# Designing a minibinder against the TPTE2 phosphatase domain

This site mixes small hydrophobic patches with lysines, glutamates and exposed backbone, so a binder has to cover the greasy parts without leaving polar groups buried and unpaired. The target is the tensin-type phosphatase domain of human TPTE2, and the binder is a 69-residue helical miniprotein. All structures and outcomes here are computed predictions, and none comes from an experiment.

Target sequence: RRYTRDGFDLDLTYVTERIIAMSFPSSGRQSFYRNPIEEVVRFLDKKHRNHYRVYNLCSERAYDPKHFHNRVSRIMIDDHNVPTLHEMVVFTKEVNEWMAQDLENIVAIHCKGGKGRTGTMVCALLIASEIFLTAEESLYYFGERRTNKTHSNKFQGVETPSQNRYVGYFAQVKHLY

Starting binder: QMTEAELRRLYRLKYIEILDVLEEVTQSGEPPSEAQVAEYYRLLGELHAVKGEIVAEFAEDNGEFYLRN

Predicted complex (target, then binder):
Amino acid sequence: RRYTRDGFDLDLTYVTERIIAMSFPSSGRQSFYRNPIEEVVRFLDKKHRNHYRVYNLCSERAYDPKHFHNRVSRIMIDDHNVPTLHEMVVFTKEVNEWMAQDLENIVAIHCKGGKGRTGTMVCALLIASEIFLTAEESLYYFGERRTNKTHSNKFQGVETPSQNRYVGYFAQVKHLY
Amino acid sequence: QMTEAELRRLYRLKYIEILDVLEEVTQSGEPPSEAQVAEYYRLLGELHAVKGEIVAEFAEDNGEFYLRN
């Protein structure tokens, strides 16, 4: 779902007030069809100046972190793939540490399309924060927030069976089996 | 007498303690020990008590708590 307010038109969604999911912030001529990096920077600096951290989940692409004032972390996940459960826990811990420093602090998380890899990690955050008790609830919520409703199946948003299974495995770990 | 901001920070810090336990368990690759399970449930009880205070004091439902937290 695009953000089309306040002079912005971005492939970007607030999943919660403090968690943003978005597509890759691109530069160059290709960027005007997706998320131009200059516009993503303008958005984050206008809405959350000095209070955002960006997570790039792509193994395959990067940008100069100076665009986002060097508040960029990379978690290198191959397209259509999953991190380890330990990496998911470490990620959720790092996000919670950032959010604990200031109530205004937020995170913006992206991969290529802001759906598969992003959805996996965002659902881990939603389960970890107890917004949802089950993987199925978190997957459904993410799909509803990030995508428009379609005739697609119940896994709209988080794309592959392995990504969906790992959200389930994270839920089991969070409850200590 | 704690403010909303202080309670939400306390909630977050308590949750980080829970994540420390989970990091330890996932790092080892082994089932959690009895001590780890006991610590997890102790921390979880404390976390839920803090959440309960936030919801009760600031008249938010659970949905609003999570969207803002």

The binder's first helix supplies most of the starting interface. Its L19 and L22 cover target residues including T92 and V89, while its D20 and E23 form salt bridges with target K93. Each design below is made from the running best and compared with it.

## 1. T26E and H48P

T26E with H48P is predicted to destabilize the complex severely. Binder T26 originally hydrogen-bonds to target H86, and binder H48 to target E130, but the mutant has no reliable placement. Proline may disrupt helix 2, or glutamate may fit poorly where the compact threonine sits. Neither mutation is kept.

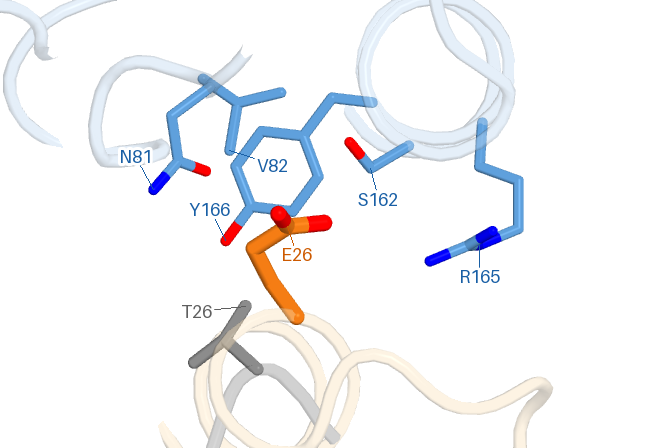
T26E near target N81, V82, S162, R165 and Y166, with the old binder overlaid on the new pose, the old side chain gray, the new one orange and target residues blue. Only one of the repeated predictions is pictured each time, with dashes for its possible hydrogen bonds; the text goes by what most predictions agree on, which may be fewer bonds.

## 2. N69R

With N69R, predicted binding is slightly weaker. The binder's last residue keeps its backbone hydrogen bond to target R18 and adds hydrogen bonding to target S129. Elsewhere, binder L22 and Y40 lose their packing against target L176. The new polar contacts may not repay those losses and the cost of immobilizing a flexible arginine. The starting binder remains the running best.

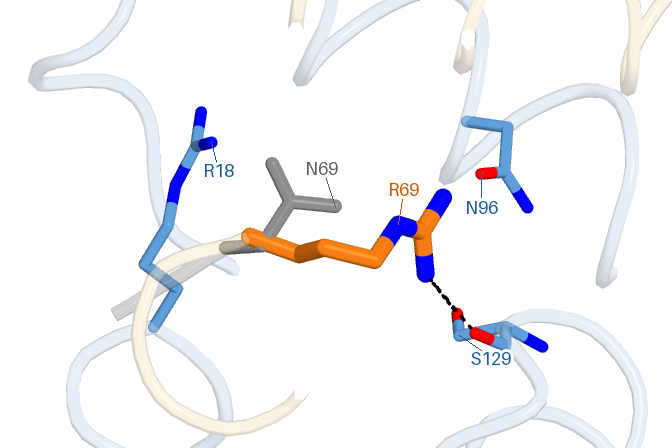
N69R with target R18, N96 and S129.

## 3. H48E, V55F and N69Q

Together, H48E, V55F and N69Q are predicted to stabilize the complex, and all are carried forward. The contacts do not explain why. Binder E48 trades histidine's hydrogen bond to target E130 for a like-charge approach, position 55 in helix 2 has no persistent target contact before or after, and Q69 retains the backbone bond to target R18.

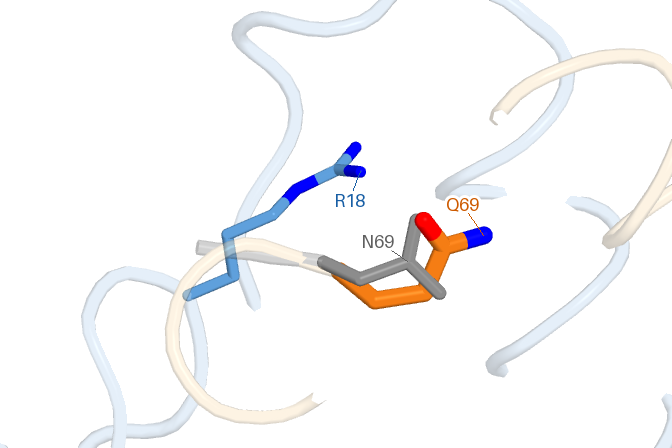
N69Q beside target R18.

## 4. Y11N

Y11N is predicted to be highly damaging and is dropped. Binder Y11, in helix 1, only grazes target E130, yet its replacement leaves no dependable pose. The aromatic ring may support the binder's own fold, and asparagine is also a poor helix former.

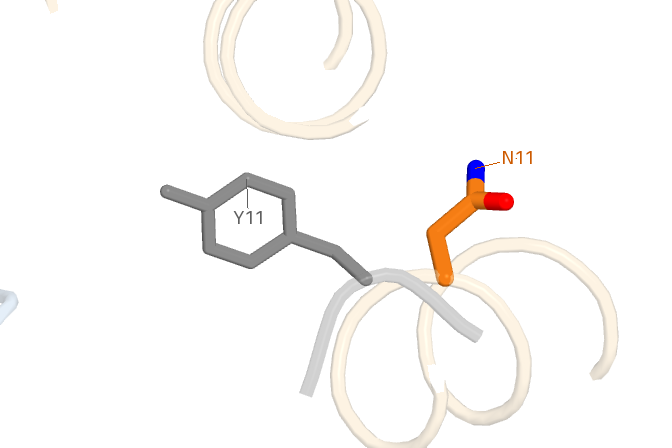
Y11N with the old binder overlaid on the new pose and no target residue close enough to draw.

## 5. L67A

L67A is predicted to be tolerated, with essentially no change. Either side chain at this helix 3 position just brushes target E17, which suggests that leucine's bulk contributes little there. Binder V21, L22 and V25 gain packing on target Y177 without net benefit, and the running best keeps L67.

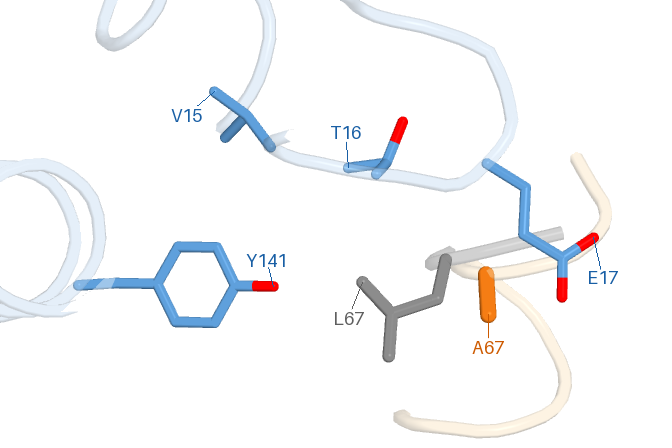
L67A with target V15, T16, E17 and Y141.

## 6. R12L, E17K and Q69N

The design carrying R12L, E17K and Q69N is predicted to bind more weakly and is set aside. In helix 1, leucine preserves binder R12's packing against target M99 and A100 but loses its hydrogen bond and packing with target N96. Binder position 17 has no lasting target contact either way, and position 69 still bonds to target R18 through its backbone. Losing the N96 contact is a plausible cost, though these mutations are not separated.

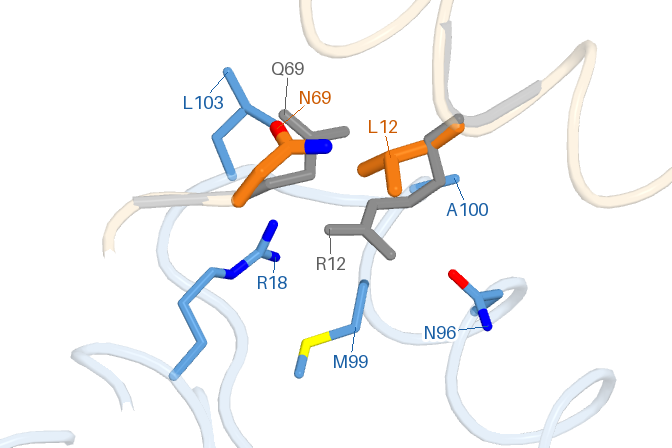
R12L and Q69N with target R18, N96, M99, A100 and L103.

## 7. Y40L and L44N

Y40L plus L44N leaves predicted binding about the same, and neither is retained. In helix 2, binder Y40 hydrogen-bonds to the backbone of target K174 and rests against L176, while binder L44 hardly reaches the target. Both replacements pack against target Y177 instead, as do binder I18 and L22, which may compensate for losing the tyrosine's contacts.

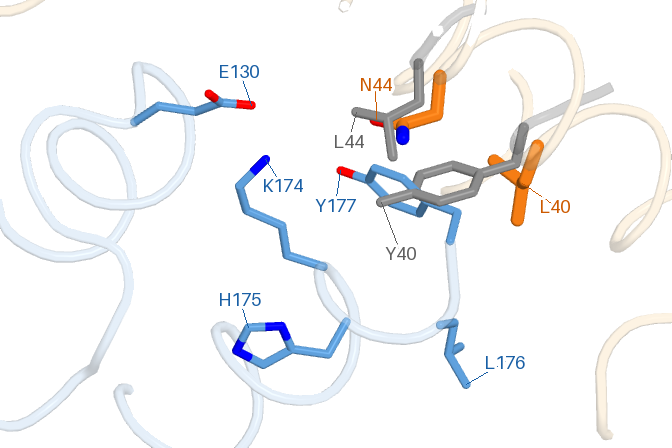
Y40L and L44N with target E130, K174, H175, L176 and Y177.

## 8. R12F

R12F is computed to be strongly unfavorable, so arginine stays. Binder R12 lies against target N96, M99 and A100 and hydrogen-bonds to N96, whereas the mutant cannot be placed with confidence. Taken with design 6, this suggests that a flexible chain with a polar tip suits the spot better than a hydrophobe, particularly a rigid ring.

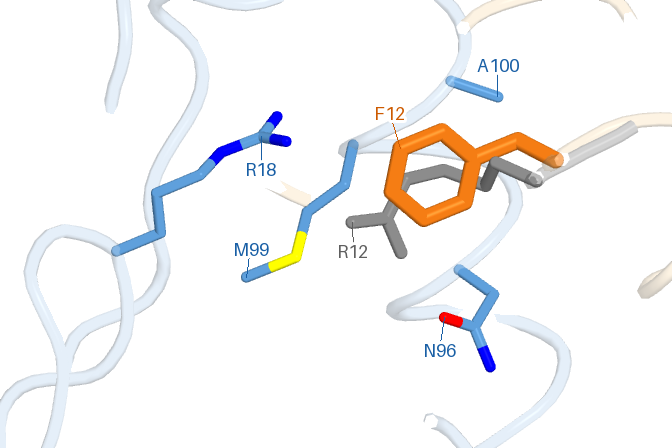
R12F with target R18, N96, M99 and A100.

## 9. R9V

R9V is computed to be roughly neutral and is not adopted. Binder R9 hydrogen-bonds from helix 1 to the backbone of target A100, while valine only skims target L103. The pose shifts, bringing binder Y11 against target I131 and F132 and removing binder Y40's bond to target K174. The gains and losses may cancel.

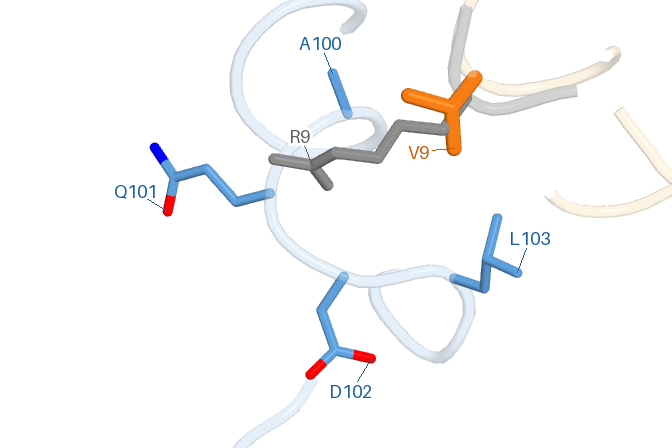
R9V with target A100, Q101, D102 and L103.

## 10. Y15K and E34P

Predicted binding is stronger with Y15K and E34P, and both join the running best. In helix 1, binder Y15 packs on target A128 and bonds to its backbone. Lysine instead bonds to the backbone of target S129 and lies against S129 and E130, where its positive charge may complement the acid. Binder R12 meanwhile loses both its bond to target N96 and its like-charge approach to target R18.

Binder position 34 makes no regular target contact, but proline often suits the first turn of a helix and could steady helix 2. Either mutation, or both, could be responsible.

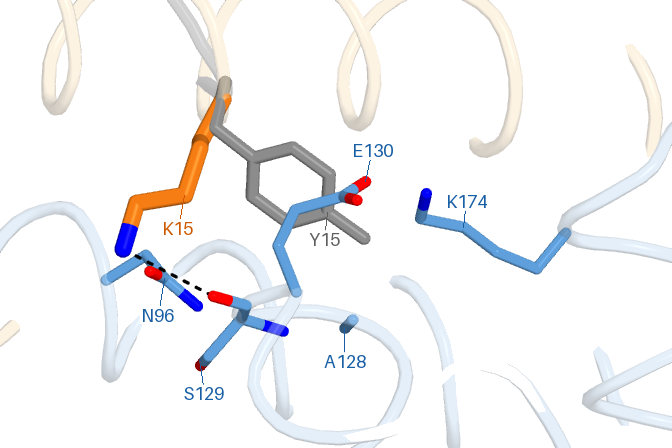
Y15K with target N96, A128, S129, E130 and K174.

## 11. I16S, L22W and Q27T

Combining I16S, L22W and Q27T makes predicted binding far weaker, and all are discarded. In the running best, these helix 1 residues all touch the target: I16 at N96 and E97, L22 at V89, V173, K174 and L176, and Q27 at H86. No trustworthy pose emerges afterward. Tryptophan may overfill the leucine's patch, while serine and threonine may be too short to preserve the other contacts.

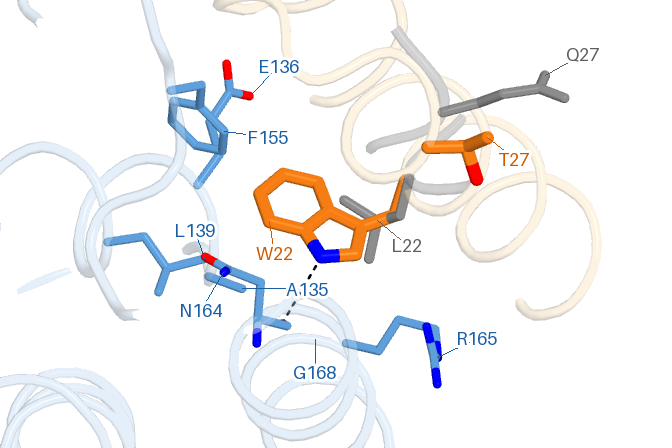
L22W and Q27T, with the old binder overlaid on the new pose, near target residues including A135, L139, F155 and R165.

## 12. T26S, P32Y and Y66M

T26S, P32Y and Y66M are together predicted to destabilize the complex greatly, leaving the running best unchanged. Beforehand, binder T26 bonds to and packs on target H86, loop residue P32 lightly touches target L176, and Y66 in helix 3 covers target E130 and I131. The new placement is too uncertain to interpret. Losing a methyl group, a loop-stiffening proline or an aromatic face could each contribute.

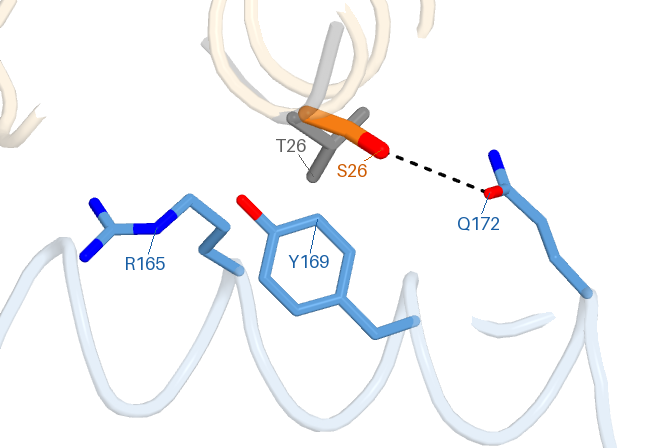
T26S near target R165, Y169 and Q172, with the old binder overlaid on the new pose.

## 13. L22G and Y40F

With L22G and Y40F, the binder is predicted to bind far more weakly, and neither is kept. There is no convincing pose to inspect. Glycine removes the side chain covering target V89 and L176 and tends to loosen helices, while phenylalanine lacks the hydroxyl for bonding to the backbone of target K174. Since design 7 tolerates losing that hydroxyl, L22G is the likelier cause, though it is not tested alone.

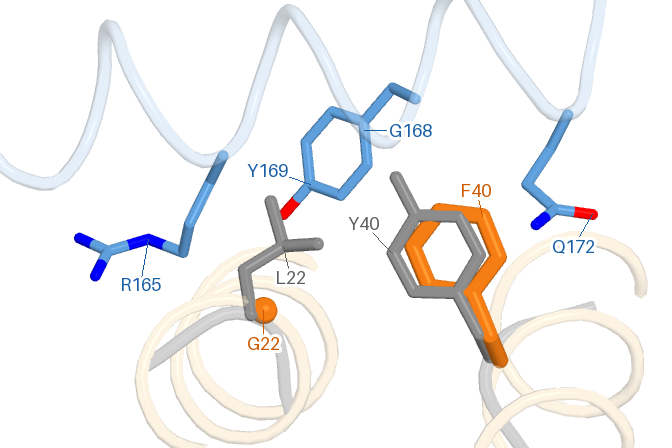
Y40F and L22G near target R165, G168, Y169 and Q172, with the old binder overlaid on the new pose.

## 14. A59G

A59G is predicted to be advantageous and is kept. Neither residue engages the target consistently from this loop after helix 2. Binder Y40 gains packing on target H175 and binder L22 loses it on target V173, which does not clearly explain the result. Glycine may let the loop turn with less strain.

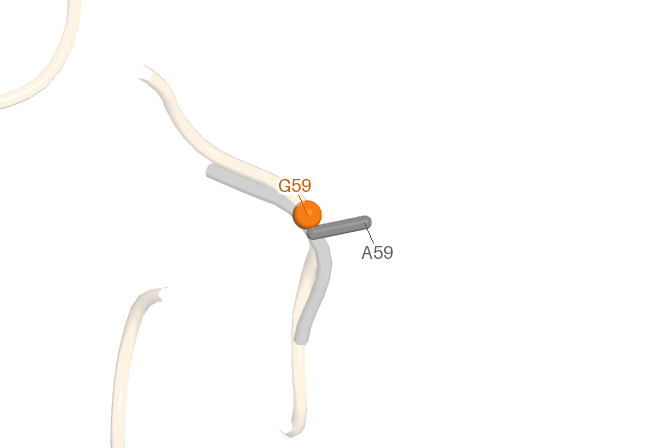
A59G, with no target residue close enough to draw.

## The final design and what the target wants

Design 14 is the overall best and is predicted to bind far more tightly than the start. It carries Y15K, E34P, H48E, V55F, A59G and N69Q.

Final binder: QMTEAELRRLYRLKKIEILDVLEEVTQSGEPPSPAQVAEYYRLLGELEAVKGEIFAEFGEDNGEFYLRQ

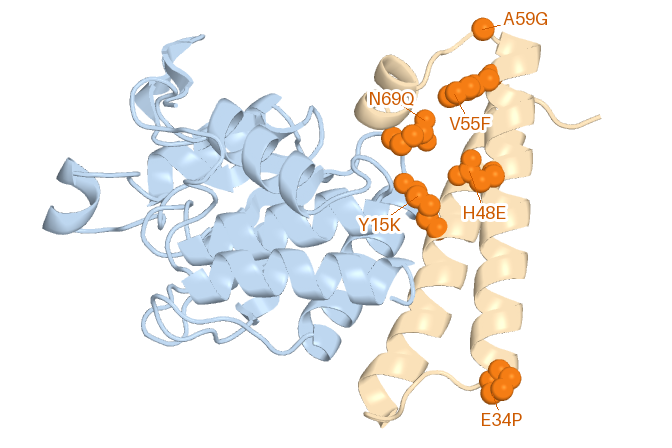
The whole final complex, with the target pale blue, the binder pale orange and side chains that differ from the start as orange spheres.

The predictions favor a first helix with aliphatic side chains at binder I16, L19 and L22, acids at D20 and E23 facing target K93, and polar residues at T26 and Q27 against target H86. This picture rests mainly on modelled contacts, since none of these positions is mutated alone. Arginine is preferred at binder position 12, and lysine at 15, introduced alongside P34, appears to suit target S129 and E130.

Around that helix, binder Y66 covers target E130 and I131, and the backbone of binder Q69 bonds to target R18. Binder Y40 contacts target K174 through L176, although leucine is tolerated there alongside L44N. Binder positions 9 and 67 also accept smaller side chains.

The predictions argue against phenylalanine at binder position 12 and asparagine at 11 and, less directly, against drastic size changes at 22 or proline in the middle of helix 2. They also favor glycine at loop position 59, so residues away from the interface deserve attention too.